The surface that the binder covered on its target, a bacterial DUF86 domain-containing protein, was formed mostly by helices and mixed small and aliphatic side chains with charged ones. The structures and binding effects described here were computed, and none was measured.

Target sequence: MRRENRCGRHGPGAAGRGATRLPGIDRQGETAVSASLQALATDALRKATATLDLLRHSVSRYRPYDAKREYTPDELEPYDAMCDRFIRAVEMSVRLMRTIERLAFGDASVTFRDLLHRMEKLELVSSTGLWIDMRDVRNRVVHDYLPEQVAALYADIAGPYASELFSFGEKAASWLRGLEES

Starting binder sequence: DEDDDDDDDDDFDDELDPEEIAFILAQLGPKLTEEQRQYIIRWFAKNFGVDAKELYELFEKKLSQ

Predicted complex (target, then binder):
């Protein structure tokens, strides 16, 4: 049970204020936090890159979906794999965004829209609207789609959605490398 | 109020596991003073919404490995 609290024994740090205000001590703590966040971001980038590589493979083999054609279960497997890889790529990309956000801004925003605005300020995403569309695709139940809607969905995944995901991955990698070399 | 919280219901699994955080932090831990370790643990616990005591215990365990 998460309770904010009510720690009734907050001994405020008033007594330690004068003794612990040495800049070197505070700077050492901030440097260690920054190094730790960079390690977390590097790991998140590795995981996101792995999912993006799998999605890239599916997109490279993509053939347009024909709403009028009957497909066997075997013929549908590549489309199912592409959708699963897309969903995973979005999830890992957003996790990477959260580590970048903490590294760049020192905290985490509450809403996904606010996260995307920060990513746009860092020039890591092309459009907040596009990422909100991708989240909505992830949240939708596929069986609610008409065949023509499914055809458009697969085209969007293999086209503009994949392009944005790959662009994000490259920009995030460059951003992290630039931070390490500074 | 332009904040559309209903549209921004974030159900992404974007939180890191406390053991994963502790593992990464433990790689830096041998170079840190106990005071720095306490500072880092509290900062990460607050910023990642994790219990500080749990994170410290996992961190100590990873350091001893």
């Amino acid at each position: 049970m998460r309770r904010e609290n009510r720690c009734g024994r907050h001994g405020p740090g008033a007594a330690g204020r004068g003794a612990t205000r040495l800049p070197g001590i505070d700077r050492q703590g901030e440097t260690a936090v920054s190094a730790s966040l960079q390690a977390l971001a590097t790991d998140a980038l590795r995981k996101a890159t792995a999912t993006l590589d799998l999605l890239r493979h599916s997109v490279s083999r993509y053939r347009p979906y024909d709403a009028k054609r009957e497909y066997t279960p075997d013929e549908l497997e590549p489309y199912d794999a592409m959708c699963d890889r897309f969903i995973r790529a979005v999830e890992m990309s957003v996790r990477l965004m959260r580590t970048i956000e903490r590294l760049a801004f020192g905290d985490a925003s509450v809403t996904f829209r606010d996260l995307l605005h920060r990513m746009e300020k860092l020039e890591l995403v092309s459009s907040t609207g596009l990422w909100i569309d991708m989240r909505d695709v992830r949240n939708r139940v596929v069986h609610d789609y008409l065949p023509e809607q499914v055809a458009a969905l697969y085209a969007d995944i293999a086209g503009p959605y994949a392009s944005e995901l790959f662009s994000f991955g490259e920009k995030a990698a460059s951003w992290l490398r630039g931070l390490e070399e500074s | 109020d332009e904040d559309d919280d209903d549209d921004d219901d974030d159900d992404f699994d974007d939180e890191l596991d406390p053991e994963e955080i502790a593992f990464i932090l433990a790689q830096l831990g041998p170079k840190l003073t106990e005071e720095q370790r306490q500072y880092i643990i509290r900062w990460f616990a607050k910023n990642f919404g994790v219990d500080a005591k749990e994170l410290y215990e996992l961190f100590e365990k990873k350091l001893s490995q």

This 65-residue minibinder had no reliably predicted position on the target. Each step mutated the best binder so far, the running best.

The first step, D9Q, neutralized an aspartate in the binder's acidic first helix, where no contacts could yet be assigned. The predicted affinity roughly equalled that of the start. The binder remained unplaced, and the mutation was dropped.

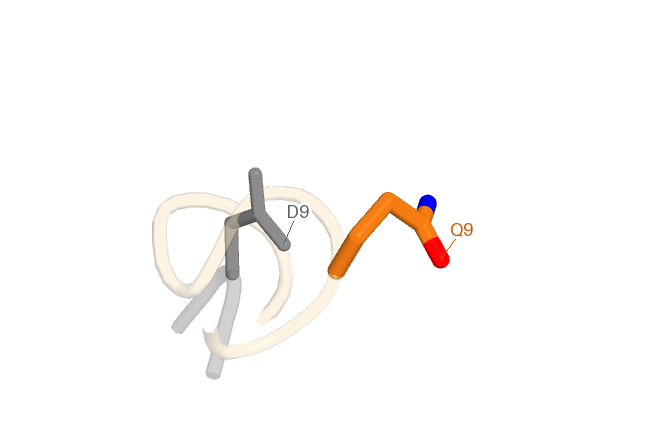
The site of D9Q, with old side chains gray, new ones orange and target residues, when close enough to be drawn, blue. The close-ups each come from a single predicted structure, whose polar contacts are dashed; a bond that most other predictions lack is treated as absent in the text.

D10G removed the neighboring side chain, also without known partners. Following this mutation, the modelled complex was about equally stable. Shedding one charge was apparently too little to settle the binder.

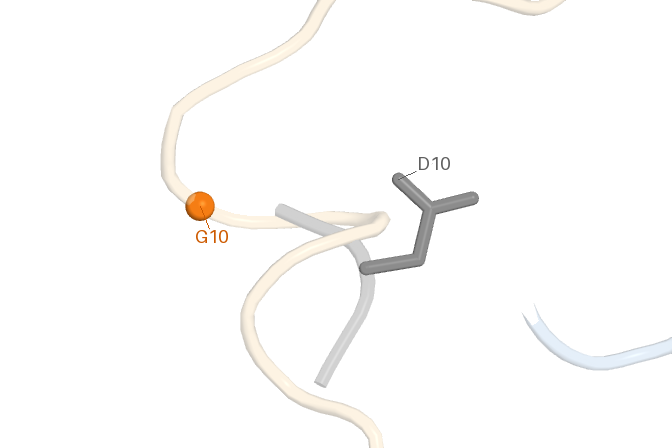
The site of D10G, with no target residue nearby.

D7E+D8S changed two more unplaced aspartates in that helix. What the pair did, basically, was leave predicted binding as it was. No dependable pose emerged, and the start was retained.

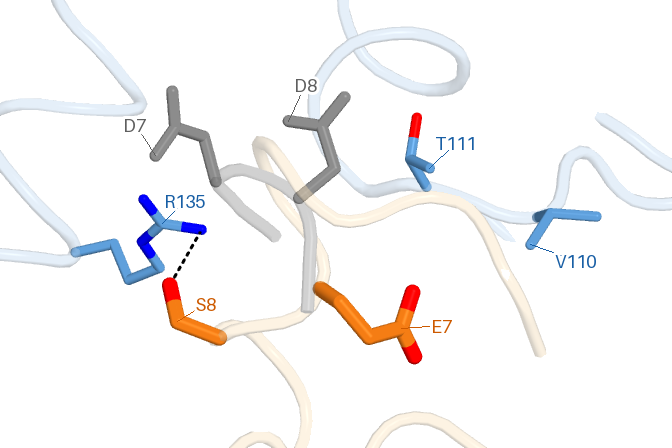
D7E+D8S with target V110, T111 and R135.

D5L+D13Y put bulkier, uncharged residues in the first helix and the following loop, neither site having known contacts. The computed affinity trailed that of the running best. With the binder still unplaced, there were no contacts to explain why.

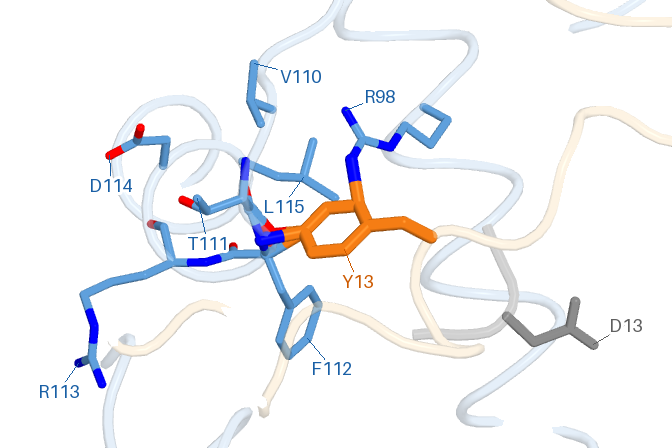
D13Y with target R98 and V110 to L115.

E15P+L25N altered a loop glutamate and a second-helix leucine, both without assigned partners. The resulting complex was predicted to be less stable, and its pose stayed uncertain. Proline restricts the backbone and asparagine favors helices less than leucine does, so either might have contributed.

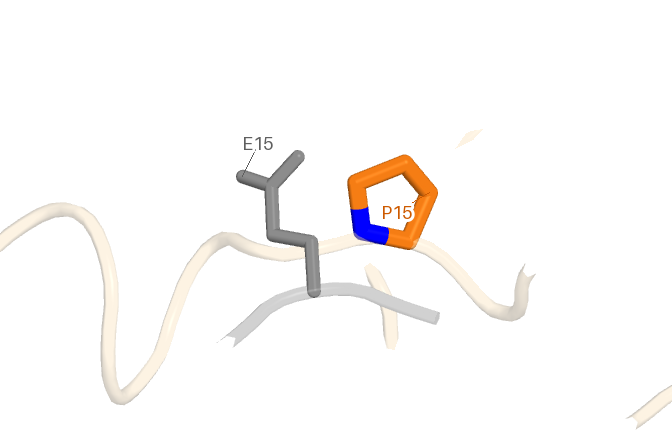
The site of E15P, with no target residue nearby.

D7W+I40S enlarged a first-helix residue and shrank one in the third helix, again without known contacts. Predicted binding was essentially unchanged. The binder still found no definite site.

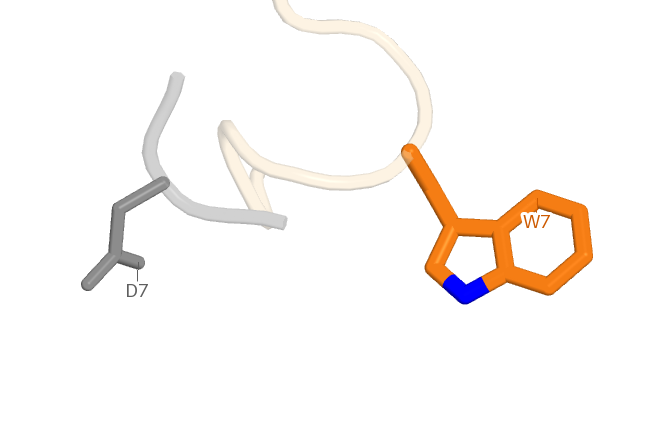
The site of D7W, with no target residue nearby.

D3L+D7H replaced two unplaced aspartates in the first helix. The expected affinity about matched that of the start. Neither new side chain touched the target consistently, and the pair was set aside.

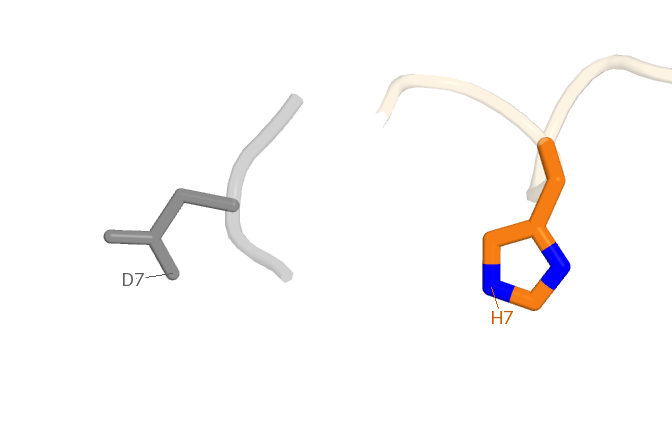
The site of D7H, with no target residue nearby.

N47Q lengthened a third-helix amide, so far without a known partner, by one methylene. Following this mutation, the modelled complex was more stable, and the variant became the running best. The binder now had a defined pose, with Q47 lying against target R102. The extra reach probably let the neutral side chain meet that arginine.

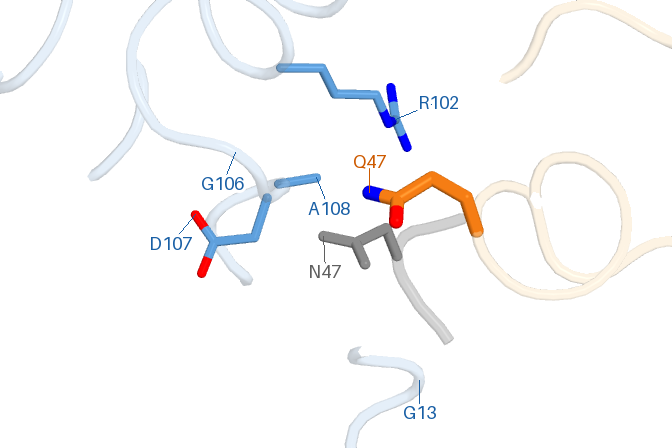
N47Q with target R102, G106, D107 and A108.

F48L replaced the adjacent phenylalanine, which rested on target L40 and R102. What it did was reduce predicted binding, and it was discarded. The pose became uncertain again, suggesting that a broad aromatic ring bridged those residues better than leucine could.

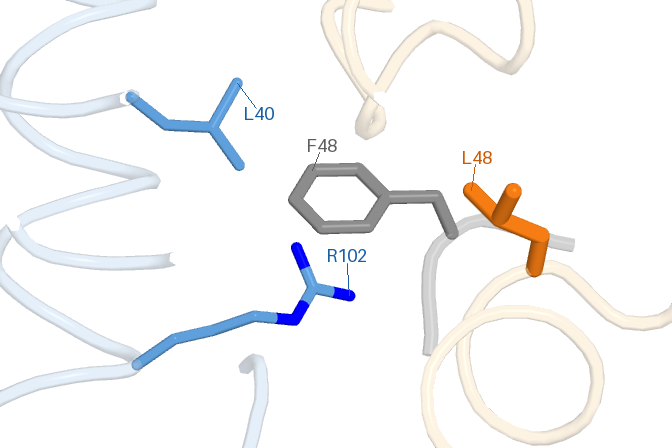
F48L with target L40 and R102.

Q47R changed the glutamine that lay against target R102. The predicted affinity fell far below that of the running best, and the defined pose was lost. Arginine probably brought like charges together. With asparagine apparently too short, this position seemed to need both length and neutrality.

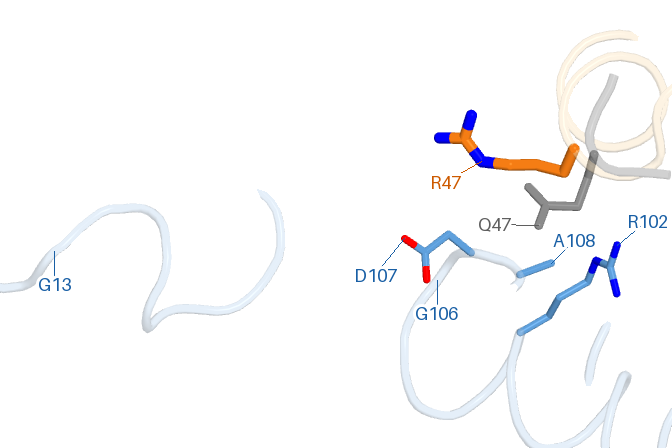
Q47R with target R102, G106, D107 and A108.

D13N+Y56W changed a loop residue and a fourth-helix residue, neither in regular contact with the target. The complex was computed to be more stable, and both mutations were carried forward. Binder N13 grazed target R95, W56 made no lasting contact, and binder L16 now met target L40. The loop may have become better seated, though neither mutation could be credited alone.

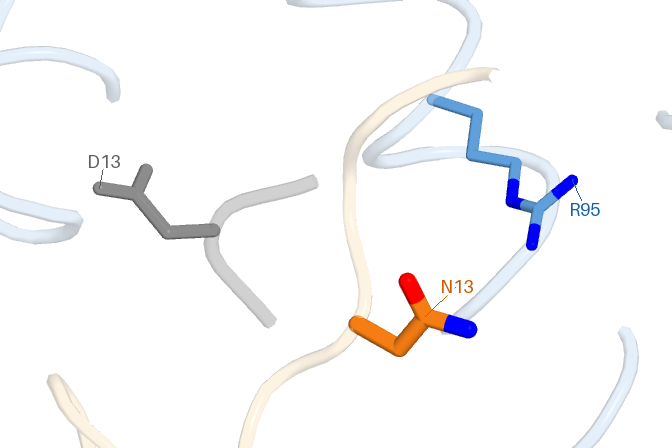
D13N with target R95.

W43I+F48W+E57A came next. In the third helix, W43 had covered target V33 and L37, and F48 target L40 and R102, while E57 in the fourth had no regular partner. Together they left predicted binding about as it was and were not kept. I43 held only V33, whereas W48 added L37 to its contacts. The binder shifted, bringing its L16 against target R95 but pulling its Q36 away from target Q28 and A32. Gains and losses plausibly cancelled.

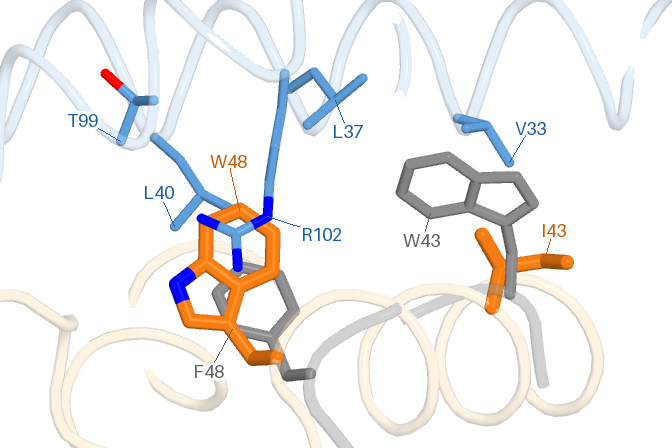
W43I and F48W with target V33, L37, L40, T99 and R102.

D8R+L25W changed a first-helix aspartate that brushed target R135 and the second-helix leucine that sat on target S36. The expected affinity trailed that of the running best by a wide margin, and no reliable pose remained. Repulsion from R135, crowding at S36 or both could have been responsible.

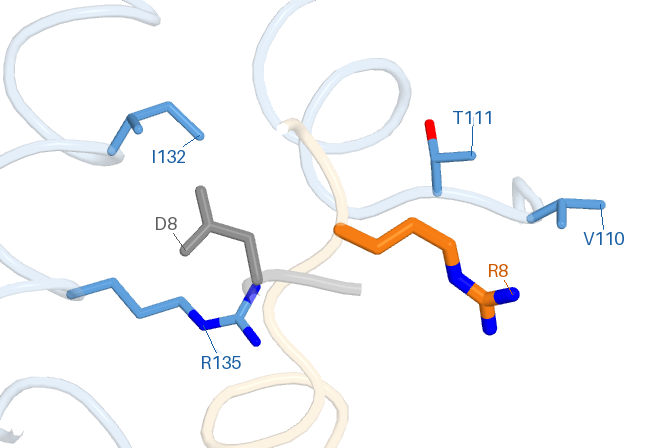
D8R with target V110, T111, I132 and R135.

In D14F+E60D, loop residue D14 had touched target V94 and formed a salt bridge with target R98, while E60 in the fourth helix had no steady partner. Following these mutations, the modelled complex was more stable, giving a new running best. F14 gave up the salt bridge but spread over target E91, V94, R95 and R138, and D60 still made no regular contact. Long charged side chains have nonpolar stems, and covering these and the valine probably outweighed the lost ion pair, although D14F was not tested alone.

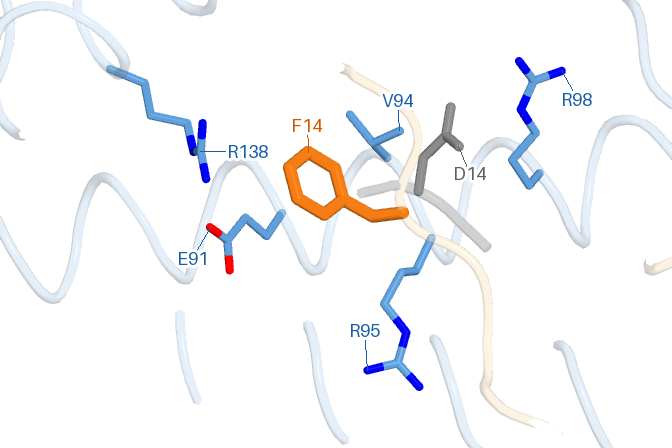
D14F with target E91, V94, R95, R98 and R138.

N13V+Q36S replaced two binder amides. Loop residue N13 by now hydrogen-bonded to target R98, and Q36 in the third helix lay against target Q28 and hydrogen-bonded to its backbone. The pair sharply reduced predicted binding and was rejected. V13 only skimmed R98, and the new serine lost steady contact. Valine's side chain cannot hydrogen-bond and serine was probably too short, but their shares of the loss could not be separated.

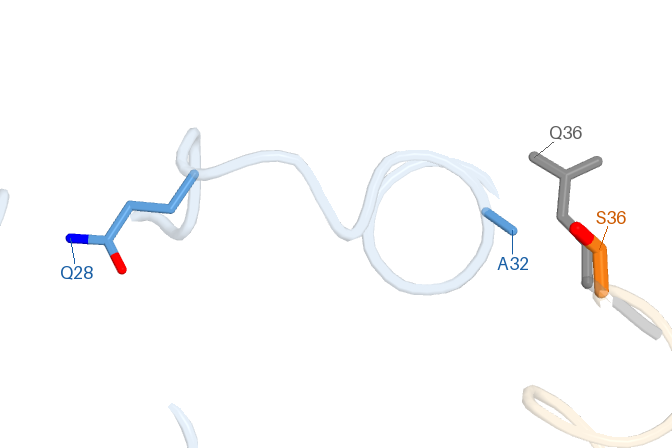
Q36S with target Q28 and A32.

D6E+D7G+L16F changed two first-helix residues without regular contacts and a loop leucine that touched target L40 and R95. The predicted affinity exceeded that of the running best, and all three were kept. F16 retained those partners and added target A44 and T99, although binder F14 lost R95. E6 and G7 made no steady contact, so fuller packing by the ring was the likeliest explanation, though it was not isolated.

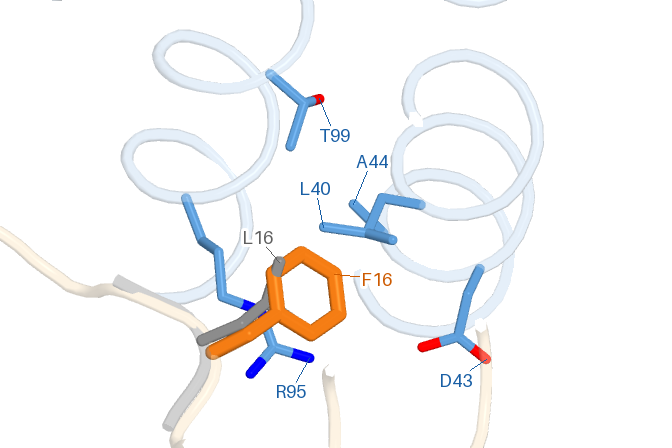
L16F with target L40, D43, A44, R95 and T99.

L25Y changed only the leucine resting on target S36. The complex was predicted to be far less stable, and the mutation was dropped. The binder shifted, and the tyrosine found no lasting contact. Together with the asparagine and tryptophan variants, both of which carried second mutations, this suggested that the site suited a nonpolar side chain of moderate size.

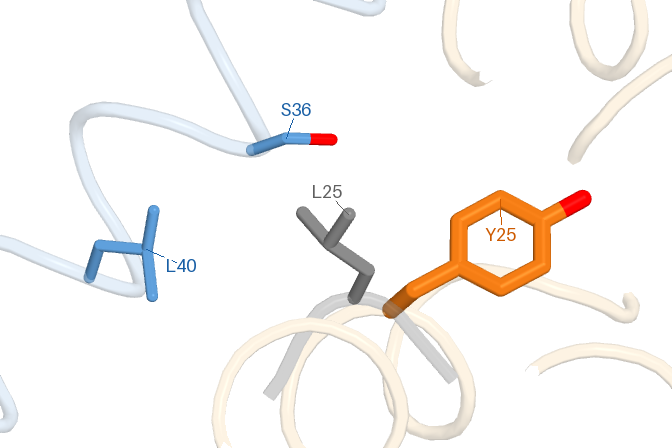
L25Y with target S36 and L40.

The best design overall therefore carried D6E+D7G+D13N+D14F+L16F+N47Q+Y56W+E60D. It had a confidently modelled interface and was predicted to bind far better than the start.

Final binder sequence: DEDDDEGDDDDFNFEFDPEEIAFILAQLGPKLTEEQRQYIIRWFAKQFGVDAKELWELFDKKLSQ

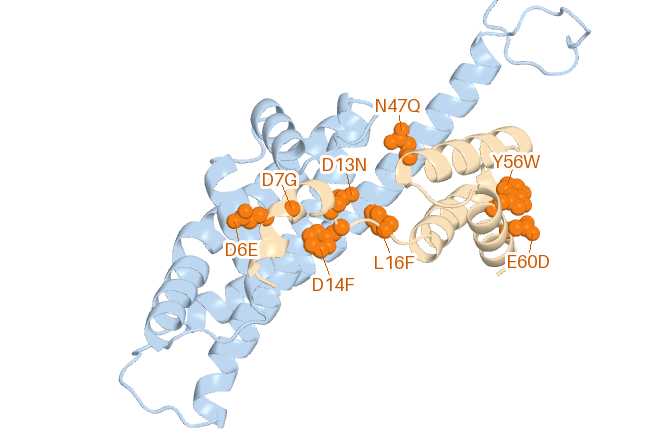
The final complex, with the target pale blue, the binder pale orange and side chains that differ from the start as orange spheres.

For this target, the predictions favored nonpolar cover along the helix running from target G29 to A44. Binder I24, L25, L28, Y39, I40, W43, F44 and F48 supplied it, with position 25 best as leucine and position 48 as an aromatic residue. In the binder's loop, phenylalanines suited the stems of the target's charged residues and their neighbors: F14 by V94 and R138, F16 by L40 and R95, and the untested F12 by F112 and R135.

Among polar contacts, the models favored neutral amides. Binder Q47 hydrogen-bonded to target R102 in the final complex, N13 to R98, and Q36 to the backbone of Q28. Binder E15 added a salt bridge with target R102, and E20 with K47 and R95. The predictions argued against placing arginine beside the target's arginines, putting a bulky ring at position 25, shrinking position 48 to leucine, or removing the amides at 13 and 36 together. Mutations confined to the acidic first helix offered little while the binder was still unplaced.